The binder covered a broad surface on calmodulin-like protein 5, taking in hydrophobic patches from both halves of the target and the acidic side chains around their edges. It was a 79-residue minibinder with two helices, the first of which made most of the contacts. All structures and outcomes here were computed, not measured.

Target sequence: MAEQLSEEQVAEFKMAFDSVDKNRDGVVNMEELGAVMRALDQAPSEAMLKEFISQMDTDGDSAINFQEFLVAMAKMKALGGKGHLREAFRAFDLDGNGRISVDELKQATAKLGVTLSLEELDVMIREADVDQDGQVDYEEFLHILAQK

Starting binder: SPVARRGRRKLREAVLPVLDEMEEMYLDFYYWYKYYLLYQIKKGGKDAERAKRMLKELEEDKEDFLREMRKDKEMLRNA

This is the structural model for those sequences.
Amino acid sequence: MAEQLSEEQVAEFKMAFDSVDKNRDGVVNMEELGAVMRALDQAPSEAMLKEFISQMDTDGDSAINFQEFLVAMAKMKALGGKGHLREAFRAFDLDGNGRISVDELKQATAKLGVTLSLEELDVMIREADVDQDGQVDYEEFLHILAQK
Amino acid sequence: SPVARRGRRKLREAVLPVLDEMEEMYLDFYYWYKYYLLYQIKKGGKDAERAKRMLKELEEDKEDFLREMRKDKEMLRNA
């Protein structure tokens, strides 16, 4: 389940965002981030600042609006301290339905440079006692990863 | 079976870089939020005490995140 932020958490992140958004134009750019980091005796490179913004910038305009910031913070909160393998599972679950088809698993691993044959998938999944619907849920995924 | 063991090893190889990317993303957000909180503390005023509490919580969350990430990566490497 996607974790939703409470109203209090949103207000807290609004204050954080507004503190960086000095000109109050609703976005944070490299100059604003750099000014905050310099005030803290950090000397960021342009490449480092661009990297920070690119991690949050979903629309590619080299600046972060509050909505993009909230999405990034919610994702970070969802990762907070546990559930990393569940988030990895979600990266393979392209349509977000809580299950990965065998074909989706094969395609996703191929994009990562790993080729699983249909035989390897078939035998691996059968040994993990996956039911016969051709889909892998999180419990089955975790069992497959942990089995030697 | 040997075929299943090969498949499982390949799947672990595919999952490890996903975890590496997740860690990189988390640490980028962690440092950005940490710098914001340190700025609030340096500024002083009513927001500084709240920022100190939030910074303590953030550091604890980072320690938990890295501990769990290390555990998961070791499982994938050693299974």

Each variant was built on the best design so far, called the template, and compared with it. Mutations carried forward only when a variant became the new template.

## Asp28 and Asp47

With asparagine in place of Asp28 and alanine in place of Asp47, the binder was predicted to grip about as tightly as the template. Asn28 removed a like-charge pairing with the target's Glu51, stayed against Phe52 and hydrogen-bonded to Gln55. Position 47, in the second helix, lost a faint contact with the target's Met15. Relieving the repulsion brought no evident net benefit.

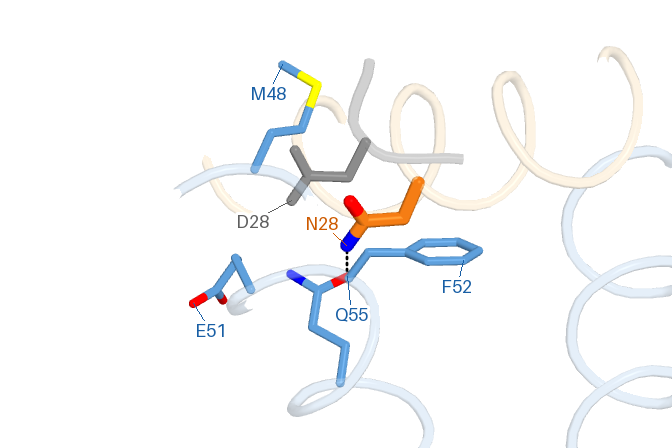
Asparagine (orange) in place of Asp28 (gray), with the target's Glu51, Phe52 and Gln55 in blue. The close-ups each come from a single predicted structure, whose polar contacts are dashed; the text follows the consensus of the predictions, so the two can differ.

## Glu13 and Val15

With phenylalanine in place of Glu13 and glutamate in place of Val15, the modelled interface was far less stable, and no reliable pose emerged. Glu13 had only grazed the target's Val114, whereas Val15 had nestled against its Phe92 and Leu145. Burying a charge among those oily side chains was the likelier cause.

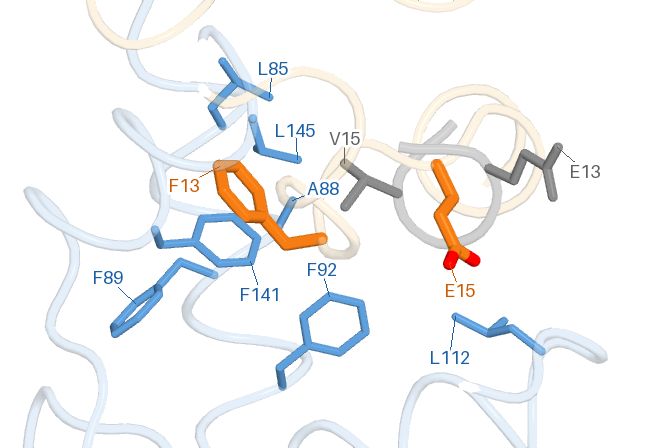
Phenylalanine in place of Glu13 and glutamate in place of Val15, laid onto the template's pose near the target's Phe92, Phe141 and Leu145.

## Leu11 and Leu19

Isoleucine in place of Leu11 and phenylalanine in place of Leu19 made predicted binding deteriorate. Leu11 had sat among the target's Leu105, Phe141, Ile144 and Leu145, and Leu19 against its His84 and Leu85. Both replacements were hydrophobic, so altered branching or bulk may have spoiled the fit, but the pose was too uncertain to tell.

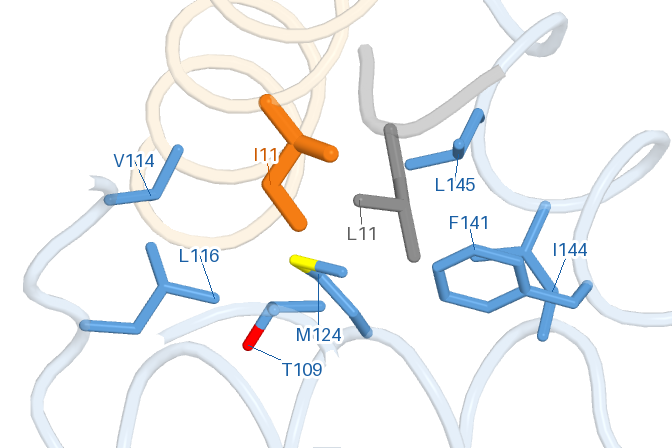
Isoleucine in place of Leu11, near the target's Phe141, Ile144 and Leu145.

## Val3 and Arg50

Isoleucine in place of Val3 and lysine in place of Arg50 left the expected grip about the same. Like the valine, Ile3 lay against the target's Glu119, Glu120 and Val123. In the second helix, Lys50 turned a marginal contact with the target's Glu12 into a salt bridge, perhaps too exposed to water to add much.

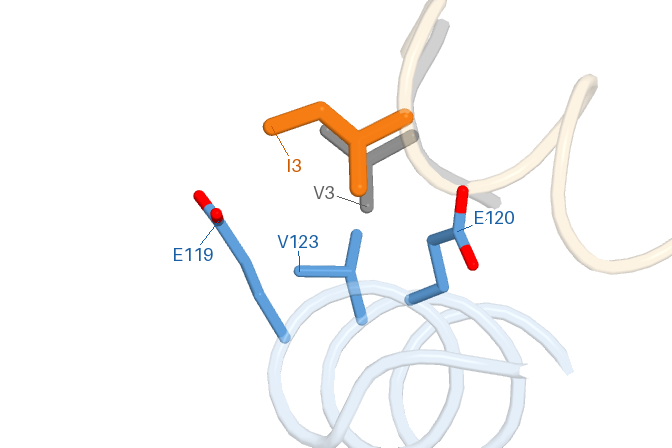
Isoleucine in place of Val3, beside the target's Glu119, Glu120 and Val123.

## Gln40 and Arg50

With histidine in place of Gln40 and methionine in place of Arg50, the modelled interface was plausibly as stable as before. Both old residues had merely brushed the target. His40 now hydrogen-bonded to its Ser19 and Met50 leaned on its Met15, but these peripheral contacts did not earn the variant a place as template.

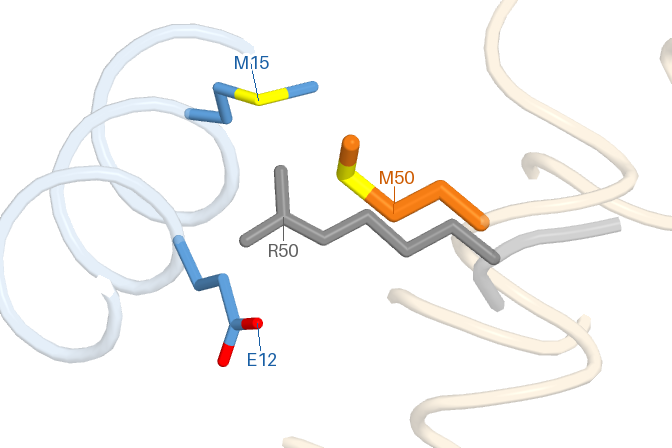
Methionine in place of Arg50, near the target's Glu12 and Met15.

## Glu13 and Phe29

With phenylalanine in place of Glu13 and tyrosine in place of Phe29, predicted binding held steady. Position 29 kept the target's Met76 but traded Met56 and Ala72 for Met73 and Lys77. Phe13 only skimmed the target's Val114, and its apparent harmlessness here pointed further to Glu15 as the earlier problem.

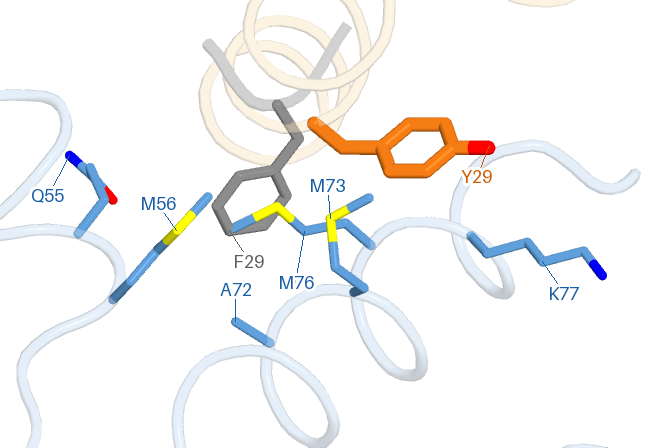
Tyrosine in place of Phe29, near the target's Met73, Met76 and Lys77.

## Arg6 and Ala14

Given valine in place of Arg6 and tryptophan in place of Ala14, the binder was predicted to grip more loosely, and it could not be placed with confidence. Valine could not reproduce Arg6's salt bridge to the target's Glu120. Tryptophan may also have been too large for the space Ala14 had occupied against the target's Thr109 and Val114.

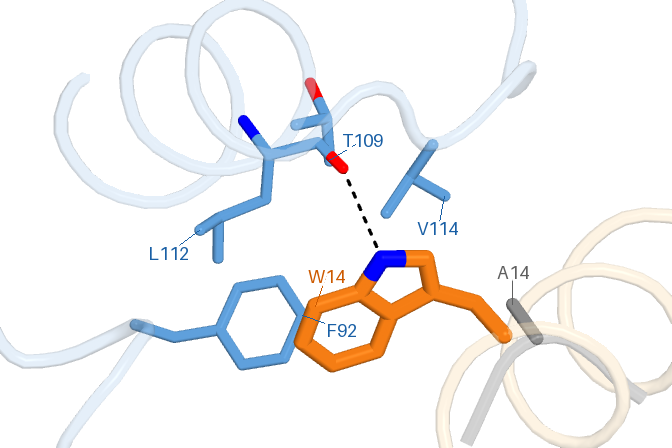
Tryptophan in place of Ala14, near the target's Thr109, Leu112 and Val114.

## Trp32 and Arg50

Methionine in place of Trp32 and tyrosine in place of Arg50 left the modelled interface about as stable as before. Met32 stayed against the target's Met56 and Phe69 but no longer reached Val20, while Tyr50 hydrogen-bonded to the target's Glu12. This hydrophobic patch apparently did not require a large aromatic ring at position 32.

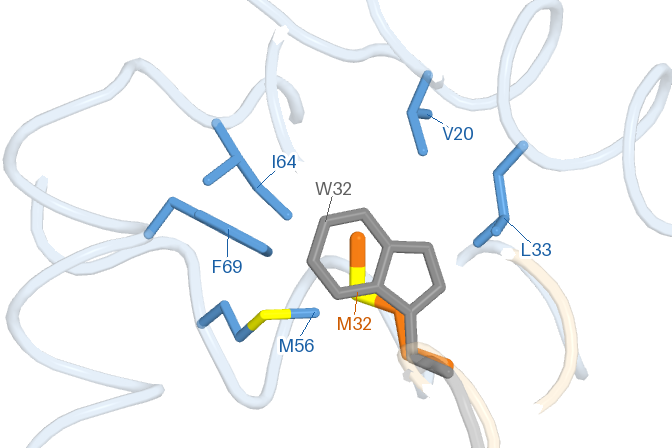
Methionine in place of Trp32, near the target's Val20, Met56 and Phe69.

## Arg8 and Met25

With methionine in place of Arg8 and phenylalanine in place of Met25, computed binding deteriorated, and the geometry of the complex was unclear. Arg8 had lain along the target's Met124 and Ile144, formed a salt bridge with Glu127 and hydrogen-bonded to the backbone of Gln147 and Lys148. Methionine could mimic only the packing. That offered one explanation, though replacing Met25, which had touched the target's Lys75, may also have mattered.

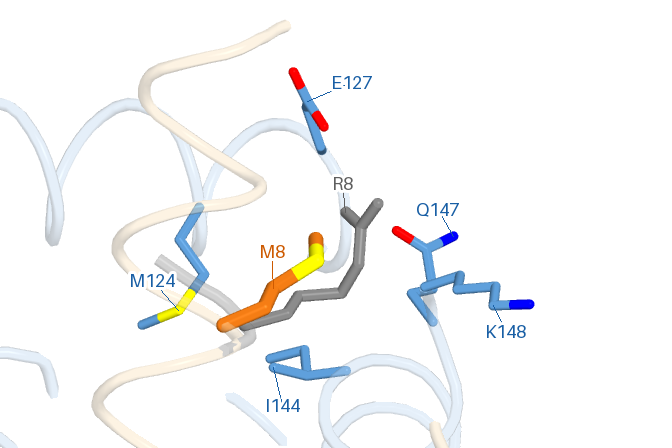
Methionine in place of Arg8, near the target's Met124, Glu127 and Gln147.

## Met22 and Phe29

With isoleucine in place of Met22 and asparagine in place of Phe29, the binder was predicted to grip far more tightly, and this variant became the template. Midway along the first helix, Ile22 kept the target's Leu79, His84 and Glu87 and added Ala88. Asn29 gave up the target's Met56 but stayed against Ala72 and Met76, and hydrogen-bonded to the backbone of Ala72. In the second helix, Leu58 met the target's Met76 and Asp72 formed a salt bridge with its Lys82. A snugger fit at 22 and a polar anchor at 29 could each have helped, but their contributions could not be separated.

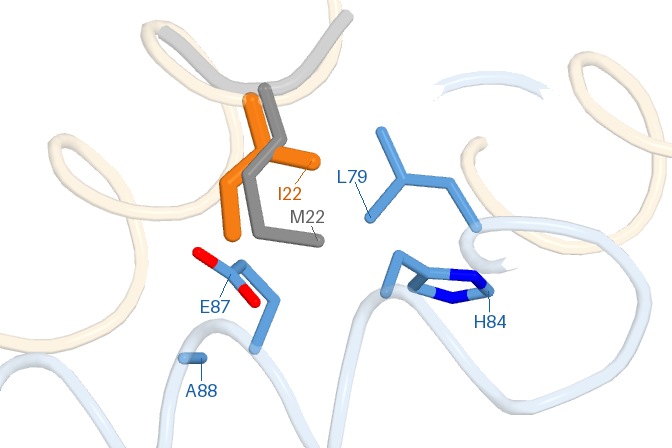
Isoleucine in place of Met22, near the target's Leu79, His84, Glu87 and Ala88.

## Ile22 and Tyr39

Methionine in place of Ile22 and glutamine in place of Tyr39 made the modelled interface far less stable than the new template's. Returning to methionine cost the contact with the target's Ala88. Tyr39 had rested on the target's Val36 and Ala39, whereas the smaller, more polar glutamine found no lasting partner. Nearby, Trp32 and Tyr35 lost the target's Met56 and Met37, respectively. Either mutation, or both, may have loosened the packing along the first helix.

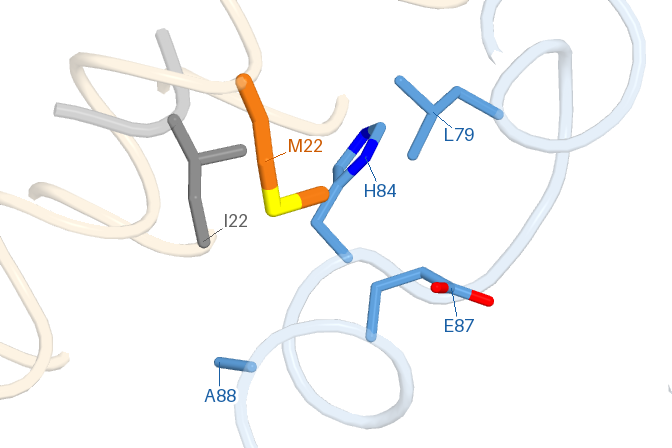
Methionine in place of Ile22, near the target's Leu79, His84, Glu87 and Ala88.

## Ile22 and Phe65

With phenylalanine in place of Ile22 and asparagine in place of Phe65, predicted binding held steady. Phe22 touched the same target residues as isoleucine, Ala88 included, which suggested room for more than one hydrophobic shape. In the second helix, position 65 left the target's Leu79 and His84 for Gly80 and Gly81. A hydrogen bond to the backbone of Gly81 may have offset the loss of the ring.

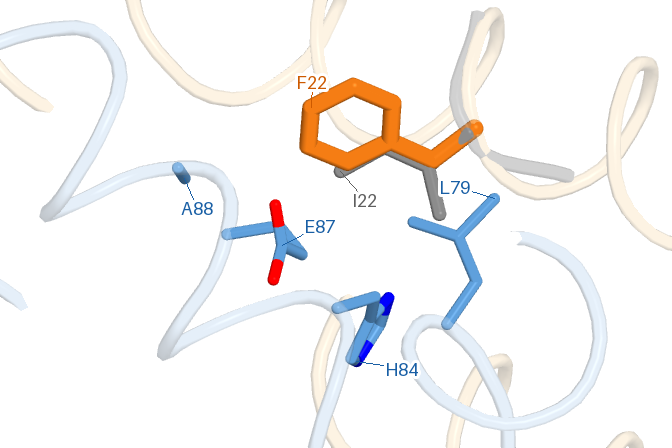
Phenylalanine in place of Ile22, near the target's Leu79, His84, Glu87 and Ala88.

## Arg8 and Tyr33

Given glutamine in place of Arg8 and phenylalanine in place of Tyr33, the binder was expected to grip more loosely. Gln8 still touched the target's Met124 and hydrogen-bonded to Gln147, but it lost Ile144, the backbone of Lys148 and the salt bridge to Glu127. Position 33 kept the target's Phe13 and exchanged Met73 for Met76. Removing a long, positive side chain from an acidic edge seemed the likelier cause, although the second mutation could not be ruled out.

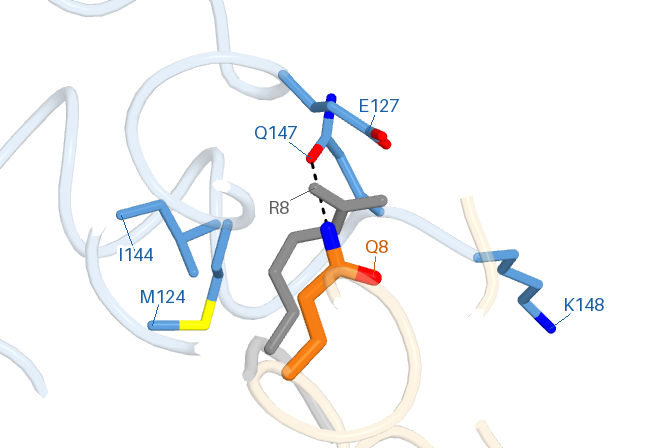
Glutamine in place of Arg8, near the target's Met124, Glu127 and Gln147.

## Tyr36 and Ala79

With methionine in place of Tyr36 and glutamate in place of Ala79, the computed interface was more stable, and both mutations joined the template. Tyr36 had leaned only on the target's Ala16. Met36 also reached Phe17, Val20 and Phe69, suggesting that a flexible, nonpolar chain entered this hollow more easily than a rigid ring. Elsewhere, Lys43 gained a hydrogen bond to the backbone of the target's Ser19, and Met54 settled against its Met15. Glu79, at the binder's tail, made no persistent contact, so Met36 was the more plausible contributor, though it was not tested alone.

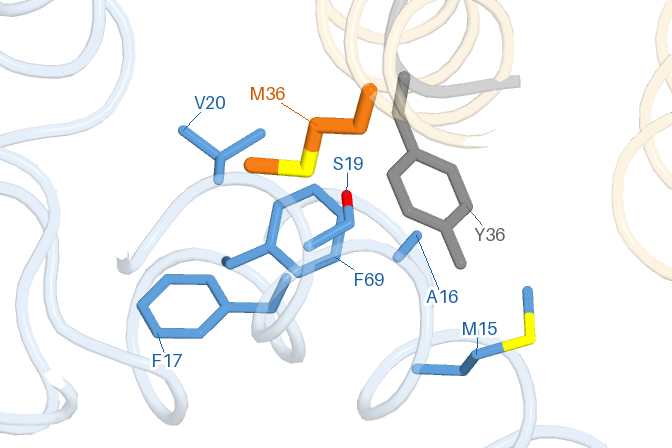
Methionine in place of Tyr36, near the target's Ala16, Phe17, Val20 and Phe69.

## Arg8 and Val15

Glycine in place of Arg8 and alanine in place of Val15 made predicted binding deteriorate. Gly8 lost the salt bridge to the target's Glu127 and scarcely reached Met124, Ile144 and Gln147. Ala15 lost the target's Leu145 and only grazed Phe92. The binder's Ser1 and Ala4 also let go of Glu127. Both mutations thinned the interface, and glycine may additionally have frayed the start of the helix.

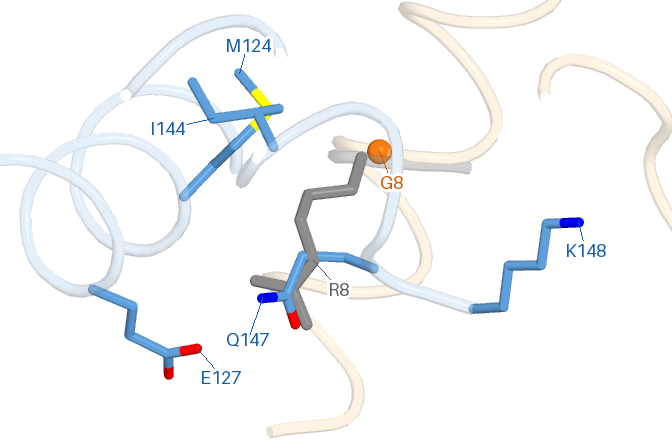
Glycine in place of Arg8, near the target's Met124, Glu127 and Ile144.

## Trp32 and Met54

With valine in place of both Trp32 and Met54, the binder was predicted to grip more tightly, and the variant became the template. Val32 kept the target's Phe52 and Met56 but gave up Leu33, Ile53 and Ile64, while Val54 kept the target's Glu12 and lost Met15. Met25 gained the target's Gln55, yet Glu24 and Asp28 came close to its similarly charged Glu51. These contacts did not readily explain the gain, though smaller side chains may have let the helices settle with less crowding.

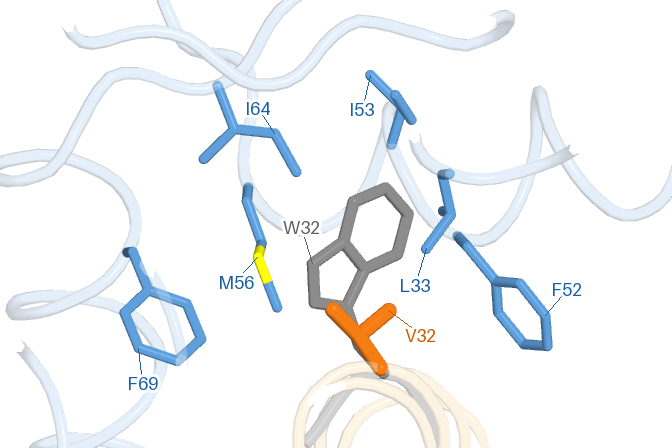
Valine in place of Trp32, near the target's Leu33, Phe52, Met56 and Ile64.

## The resulting design

That last variant was the best overall, with a confidently modelled interface and far better predicted binding than the start. It carried six mutations: Ile22, Asn29, Val32, Met36, Val54 and Glu79. In this model Glu79 also formed a salt bridge with the target's Lys148.

Final binder: SPVARRGRRKLREAVLPVLDEIEEMYLDNYYVYKYMLLYQIKKGGKDAERAKRVLKELEEDKEDFLREMRKDKEMLRNE

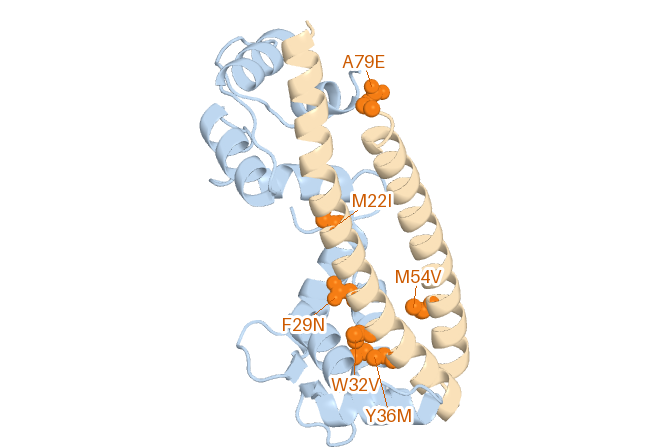
The final complex, with the target in pale blue, the binder in pale orange and the side chains that differ from the start as orange spheres.

## What the predictions favored

The predictions favored a long first helix with a closely fitted hydrophobic face and positive charges near its start. Arg8 paired with the target's Glu127, while Arg6 and Lys10 paired with its Glu120. Every variant that replaced Arg8 fared worse, although each carried a second mutation. Leu11, Ala14, Val15 and Val18 supplied small to medium nonpolar side chains to the patch around the target's Phe92, Leu112, Phe141 and Leu145.

Further along, the favored designs had a hydrophobic residue at 22 that reached the target's Ala88, asparagine at 29, a compact valine at 32 and a flexible methionine at 36. They also kept Tyr39 against the target's Val36 and Ala39. Since mutations came in pairs, these individual preferences remained inferences. Variants with changes at the rim positions 3, 40, 47 and 50 made little difference, even when they added contacts.

The predictions argued against removing the positive charges at 6 and 8, reshaping Leu11, adding bulk at 14 or 19, charging or shrinking Val15, and giving up the ring at 39. Overall, they favored side chains that matched the size and polarity of each part of the target over those that simply touched more of it.